Side-chain changes in a minibinder against a bacterial deaminase-reductase domain protein

The target was a bacterial bifunctional deaminase-reductase C-terminal domain-containing protein.

Target sequence: MSTKCSVFIAASLDGYISREDGSIDWLMKANTLARPGEDCGYKSFISTVDGLIMGRHSYEKVLSFDDWPYGNLPVVVMSSQALAIPEQLRACVTVSAETPVALVQRLSRQEARHLYIDGGITIQGFLANNLINEMTITFIPVLLGSGRSLFGPLKNDIELHHVETQTFDGGFVQVKYRIGSLKES

Starting binder sequence: SEKEKKEQAEAFQLYKEHVQWGLDNKDADNEDLKKFLEKMKKKYKDSKRVQDLIKKGLKIIKKEKKESFALVHLKIYRVMAKDFGFYVFGSGN

Backbone model:
């Protein structure tokens, strides 16, 4: 009955996911120190996901690349404006003006079991609506001091329950937290 | 084979040099990036794998000449990183 919403993301130790201009040069550098082929569990994570939700800005950035990295995974782009969707993506990419709550309710009725929530603003909006059930954060050993934040303002504290911690070559520390309990189905 | 291991190591070194050059040259433009890749083309002249990666990078620069340096540098990074299977995207936006 309940749909799980998860975050899987890299951040600086001080909680930024990019510089103010969106650049990730610091993450590119960190990956030079990683073990070749290291994905920090991403392939395993994405294999459990049956839908992806992202914002318009994230979509446009990903679309600008030469290859679409999500294969046939269903993707919902949250936007109040119409977006051009290339023909080759129309089978898996849709646009929605729904609120986060309404969107998750609709996808749950369509039998989605596990949604991947991507993008800083989108993650913050889902957290503010108590929609995130699990977060896997790979902390990169760098302090940026400024940038686009992973987290934003909350009306109330959100209690986290530790699931596991792993380390990877290059000084990466990955933590997984559960938020609340999944609703009884 | 030993040849494949050497070319893999050289391709990984190119990837590291590309990243470091971007960090050292934040005010660069796409012409500067082209010059960097041409320098790397000479440095790794005997590596087919590196030559192929640089050729792809130069093609991106030519195709995307109106785009910002940051975006073009990132696109070339993705080509190089994909060769190693790195996780290229955590959400960065």
């Amino acid at each position: 009955m309940s749909t799980k919403c998860s975050v899987f993301i890299a951040a600086s130790l001080d909680g930024y996911i990019s510089r103010e201009d969106g650049s990730i040069d610091w993450l590119m550098k960190a990956n030079t120190l990683a073990r070749p082929g290291e994905d920090c569990g991403y392939k395993s994570f994405i294999s459990t996901v049956d839908g992806l939700i992202m914002g318009r800005h994230s979509y446009e950035k990903v679309l600008s690349f030469d290859d679409w990295p999500y294969g046939n995974l269903p993707v919902v782009v949250m936007s109040s404006q119409a977006l051009a969707i290339p023909e080759q993506l129309r089978a898996c990419v849709t646009v929605s003006a729904e609120t986060p709550v309404a969107l998750v309710q609709r996808l749950s009725r369509q039998e989605a079991r596990h949604l991947y929530i991507d993008g800083g603003i989108t993650i913050q909006g889902f957290l503010a609506n108590n929609l995130i059930n699990e977060m896997t954060i790979t902390f990169i050993p760098v302090l940026l001091g400024s940038g686009r934040s992973l987290f934003g303002p909350l009306k109330n504290d959100i209690e986290l329950h530790h699931v596991e911690t792993q380390t990877f070559d290059g000084g990466f520390v990955q933590v997984k937290y559960r938020i609340g309990s999944l609703k009884e189905s | 084979s030993e040849k494949e291991k050497k070319e893999q190591a050289e391709a990984f070194q190119l990837y590291k040099e590309h990243v470091q050059w971007g960090l050292d040259n934040k005010d660069a433009d796409n012409e500067d990036l082209k010059k960097f890749l041409e320098k790397m083309k000479k440095k790794y002249k005997d590596s087919k794998r590196v030559q192929d990666l640089i050729k792809k990078g130069l093609k991106i620069i030519k195709k995307e000449k109106k785009e910002s340096f940051a975006l073009v540098h990132l696109k070339i990074y993705r080509v190089m990183a994909k060769d190693f299977g790195f996780y290229v995207f955590g959400s960065g936006n």

All structures and binding outcomes described here were predicted in silico rather than measured.

1. Predicted affinity after R78P stood below that of the starting design, which remained the reference. In helix 4 of the binder, R78 had rested against target F65 and formed a salt bridge with target D67. Proline kept only the F65 contact, and the binder shifted on the target. The lost charge pair may have been responsible, as may proline's tendency to distort a helix.

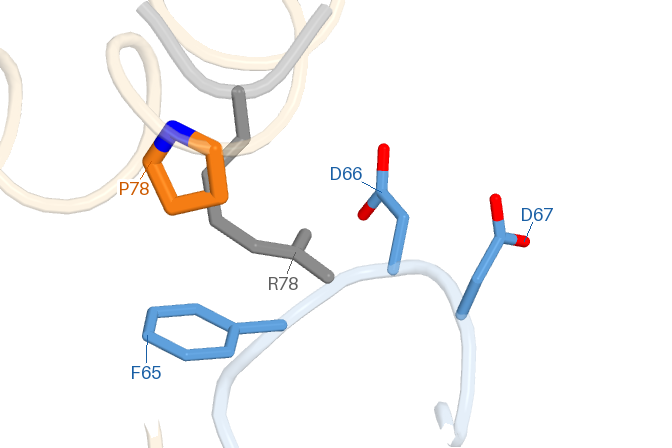
R78P beside target F65, D66 and D67, with the old side chain in gray, the new one in orange and target residues in blue. Throughout, dashed lines are the polar contacts of just the one model drawn; the text counts only contacts that most of the models share.

2. For the binder carrying Y77I, the modelled association was on par with the reference, and the change was not kept. Y77, in helix 4, had lain against target M28 and hydrogen-bonded to target N31. Isoleucine preserved only the M28 contact, while binder Y15 gained a hydrogen bond to the backbone of that methionine. Nonpolar packing therefore seemed to matter more here than the hydroxyl, although the new bond may have compensated.

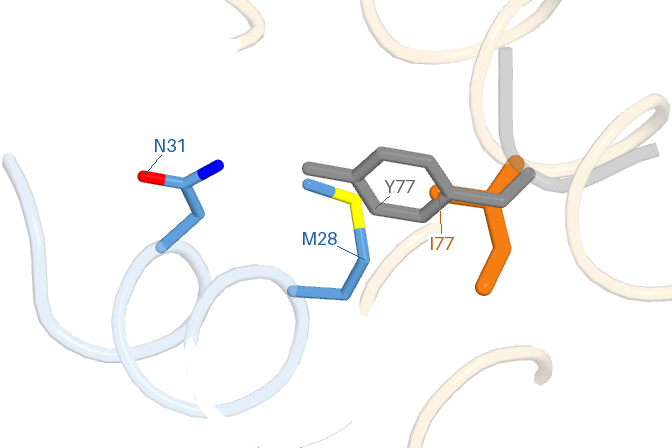
Y77I beside target M28 and N31.

3. The computed binding call for N93Y was a large loss. The binder's C-terminal asparagine had packed against and hydrogen-bonded to target K61, and its backbone had paired with that of target G120. With tyrosine, the binder could not be placed reliably. The larger side chain may not have fitted, but there were no dependable contacts to confirm this.

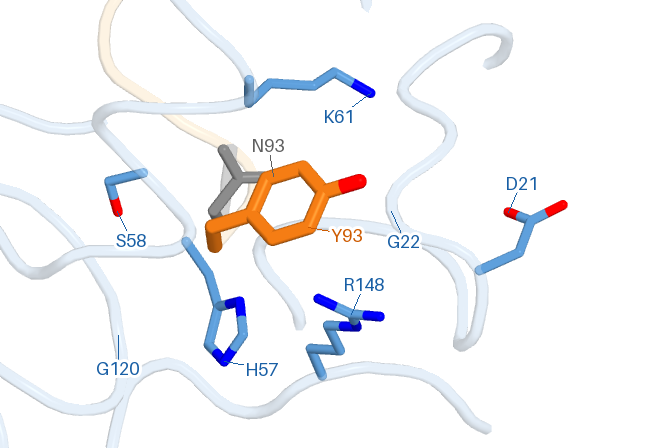
N93Y among target residues including K61, G120 and R148.

4. F86L was predicted to be affinity-enhancing and became the reference. In the loop after helix 4, F86 had leaned on target P36, whereas leucine only grazed target N31 and the stretch from A34 to E38. The backbone of neighbouring binder Y87, however, gained hydrogen bonds to target N31 and the E38 backbone. The smaller side chain plausibly let the loop settle closer to the target.

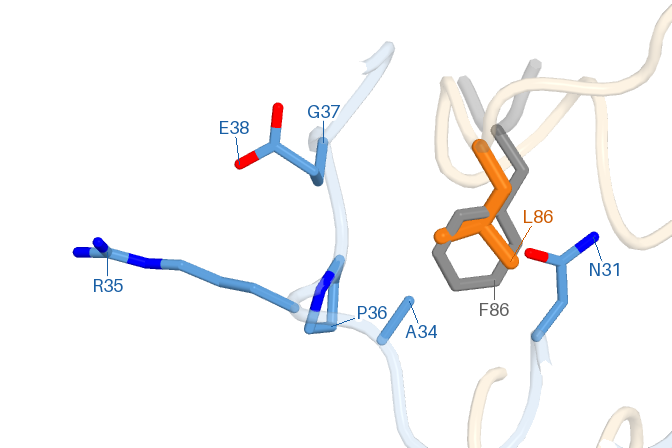
F86L beside target N31 and A34 to E38.

5. K16G was likely a setback for predicted binding and was dropped. K16, in helix 1, had packed against target T32, which glycine scarcely reached. Both the missing side chain and glycine's low helix propensity could have contributed.

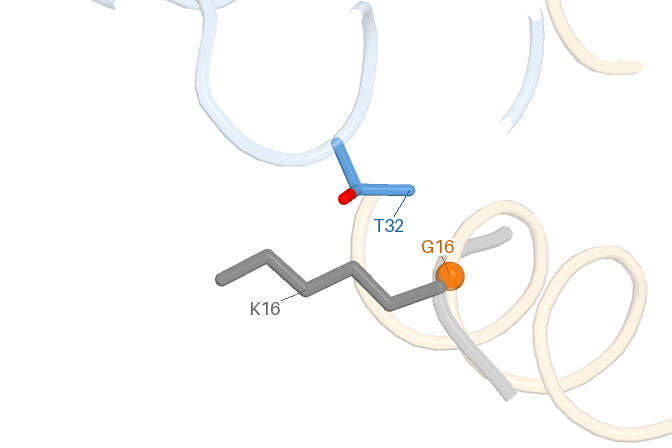
K16G beside target T32.

6. Modelled affinity after Y15N fell below that of the reference. The tyrosine in helix 1 had covered target N31 and T32, but asparagine made no lasting contact. Binder K63 also lost its salt bridge to target D66, binder F84 its backbone bond to target G37, and binder Y87 its contact with target F8. A large ring at position 15 thus appeared to steady the wider interface.

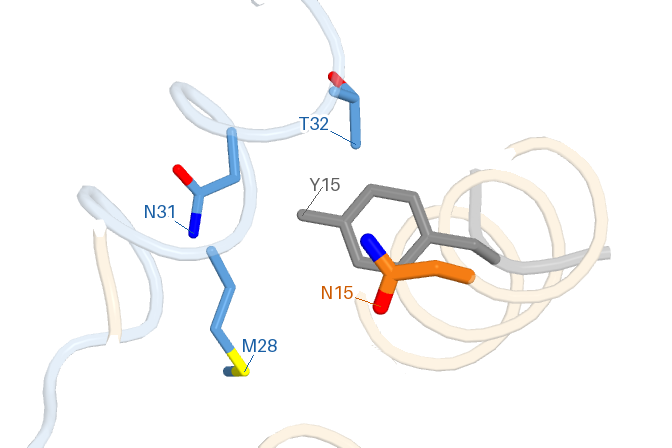
Y15N beside target M28, N31 and T32.

7. For the binder carrying N93Y, now on the F86L background, the predicted association was strongly disfavored. In this reference N93 only brushed target I17, S18 and R148, yet tyrosine again left the binding geometry uncertain. With so little contact to lose, the penalty probably arose from the tyrosine itself.

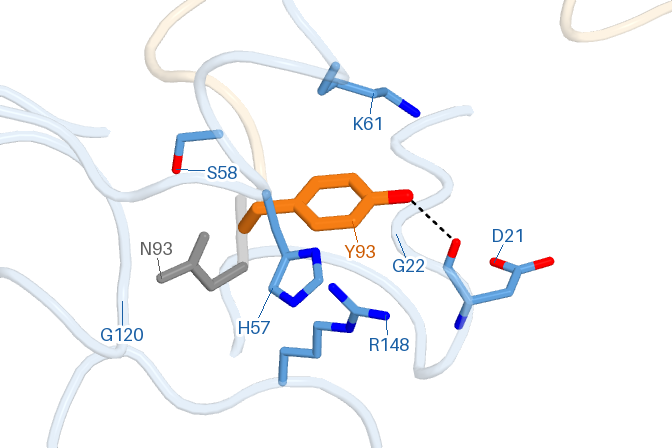
N93Y among target residues including G22, K61 and R148.

8. The computed binding call for N93F was essentially no change, so asparagine stayed. In place of its light contacts, phenylalanine nestled against target G22, K61 and R148 and formed a backbone hydrogen bond with target G120. Elsewhere, binder Y15 gained a bond to the backbone of target N31, and binder Y87 lost its bond to target E38. Since this ring was tolerated, the hydroxyl of tyrosine seemed a likelier liability than aromatic bulk alone.

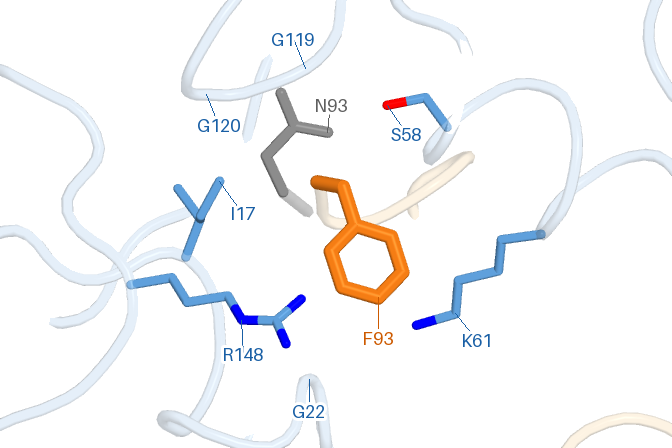
N93F among target residues including G22, K61, G120 and R148.

9. Y15F was modelled as affinity-enhancing and was carried forward with F86L. Phenylalanine lay against target N31 and T32 just as tyrosine had, while the links from binder K63 to target D66 and from binder Y87 to target E38 disappeared. These contacts did not explain the gain. Taken with round 6, the result suggested that the ring was useful and its hydroxyl dispensable.

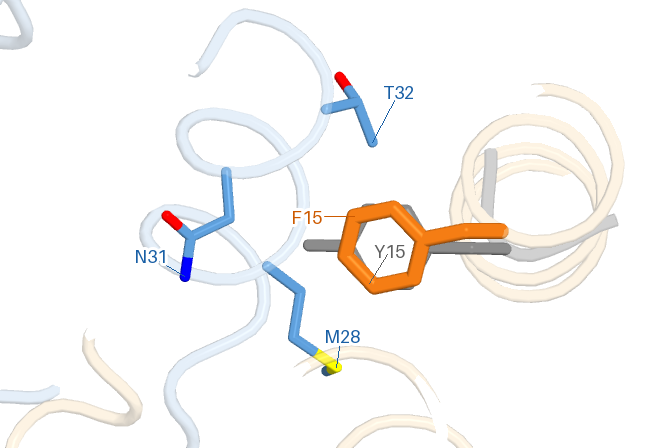
Y15F beside target M28, N31 and T32.

10. Q8W was predicted to be a setback and was not retained. Q8, in helix 1, had hardly met target P36, whereas tryptophan packed against it. Aromatic rings often pair well with proline, so the added contact left the decline unexplained.

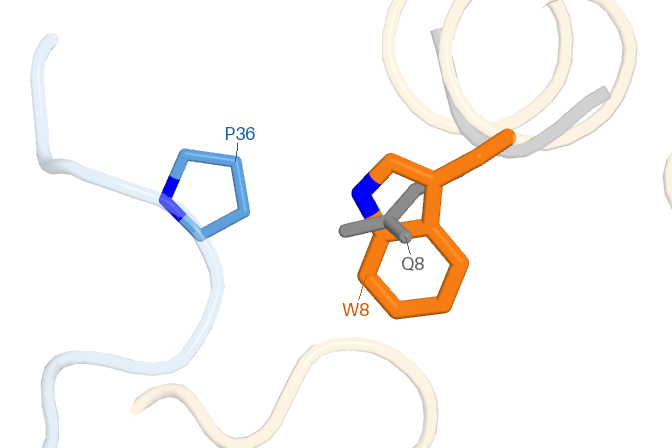
Q8W beside target P36.

11. Expected affinity after L74W stood far below that of the reference. L74, in helix 4, had sat against the hydrophobic target residues I24 and F65, and no dependable binding arrangement emerged with tryptophan. A site suited to leucine was probably too tight for an indole ring.

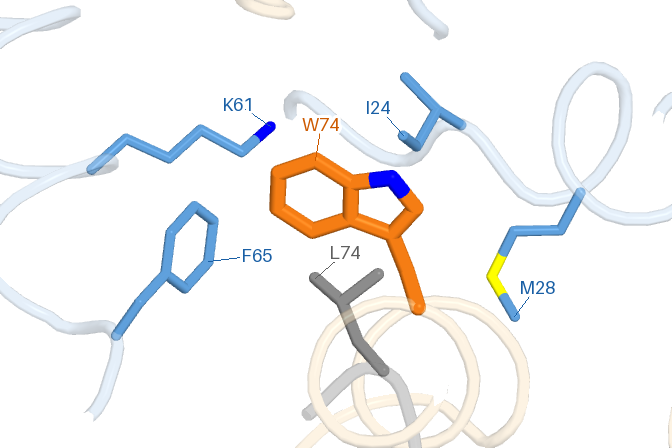
L74W among target I24, M28, K61 and F65.

12. For the binder carrying E64N, the computed association was favored, and this variant became the reference. The loop glutamate had placed its negative charge near target D66, whereas the neutral asparagine made only glancing contact. Binder K75 now packed against target D66, binder G85 formed a backbone bond with target D39, and binder Y87 reached target C40. Relief of charge repulsion was the simplest interpretation.

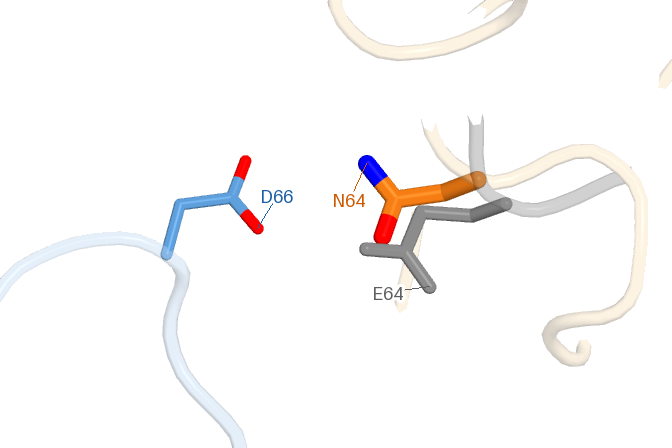
E64N beside target D66.

13. The predicted binding call for F89P was a gain, and the change joined the reference. F89, in the binder's C-terminal loop, had contacted target A10, L27 and N31, while proline lay against target Y42. Binder Y87 exchanged target C40 for A10, and binder L71 and F84 gained packing on target F65 and P36, respectively, although binder N93 lost a backbone bond to target K61. Proline may have stiffened the loop while freeing room for Y87.

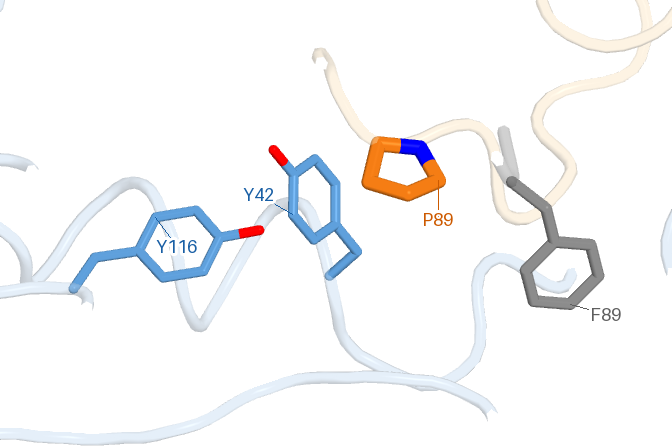
F89P beside target Y42 and Y116, with the old binder laid onto the new pose.

14. Y77S was predicted to be strongly affinity-reducing and was discarded. Serine still touched target M28 but lost the hydrogen bond to target N31. Among other rearrangements, binder L23, L71 and K75 ceased packing against target D25, F65 and D66, respectively. Isoleucine had given up the same hydrogen bond without penalty on the starting background, so the loss of hydrophobic bulk was the more probable cause.

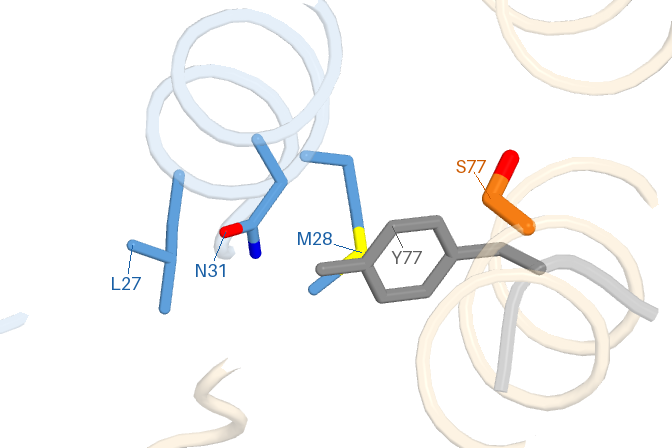
Y77S beside target L27, M28 and N31.

15. K26N was likely a major setback for modelled binding, and lysine was retained. K26, in the loop after helix 1, had formed a salt bridge with target D25, and the asparagine variant could not be positioned with confidence. The charge pair may have anchored this part of the binder, though the uncertain structure left that tentative.

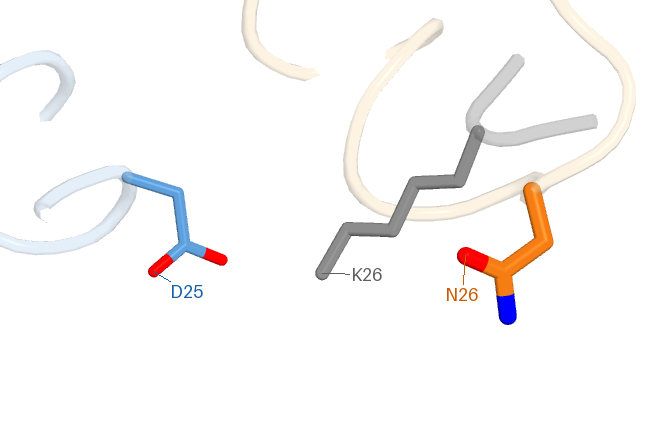
K26N beside target D25, with the variant laid onto the earlier design's pose.

The best design overall carried Y15F/E64N/F86L/F89P. It was predicted to bind far better than the starting design, and its interface was modelled with confidence.

Final binder sequence: SEKEKKEQAEAFQLFKEHVQWGLDNKDADNEDLKKFLEKMKKKYKDSKRVQDLIKKGLKIIKKNKKESFALVHLKIYRVMAKDFGLYVPGSGN

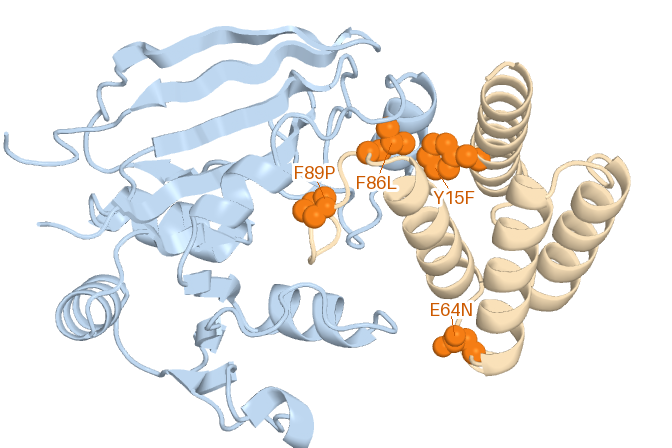
The whole final complex, with the target in pale blue, the binder in pale orange and side chains that differ from the start as orange spheres.

Overall, the predictions favored nonpolar packing from helices 1 and 4 of the binder. Position 15 did best with phenylalanine against target N31 and T32, and position 16 with a side chain that reached T32. Position 77 appeared to need a bulky group, either tyrosine or isoleucine, against target M28, while leucine suited position 74 against target I24 and F65. Near the target's acidic residues, the predictions favored lysine at binder position 26, opposite D25, and a neutral residue at position 64, beside D66.

In the binder's C-terminal loop, leucine at 86 and proline at 89 were preferred to phenylalanine. In that arrangement binder Y87 lay among target F8, A10, L27 and Y42, and the binder backbone hydrogen-bonded to target G37 and D39. Position 93 accepted asparagine or phenylalanine. The predictions argued against tyrosine at binder position 93, tryptophan at 8 or 74, small polar residues at 15 or 77, asparagine in place of the charge at 26, and the helix-weakening glycine at 16 or proline at 78.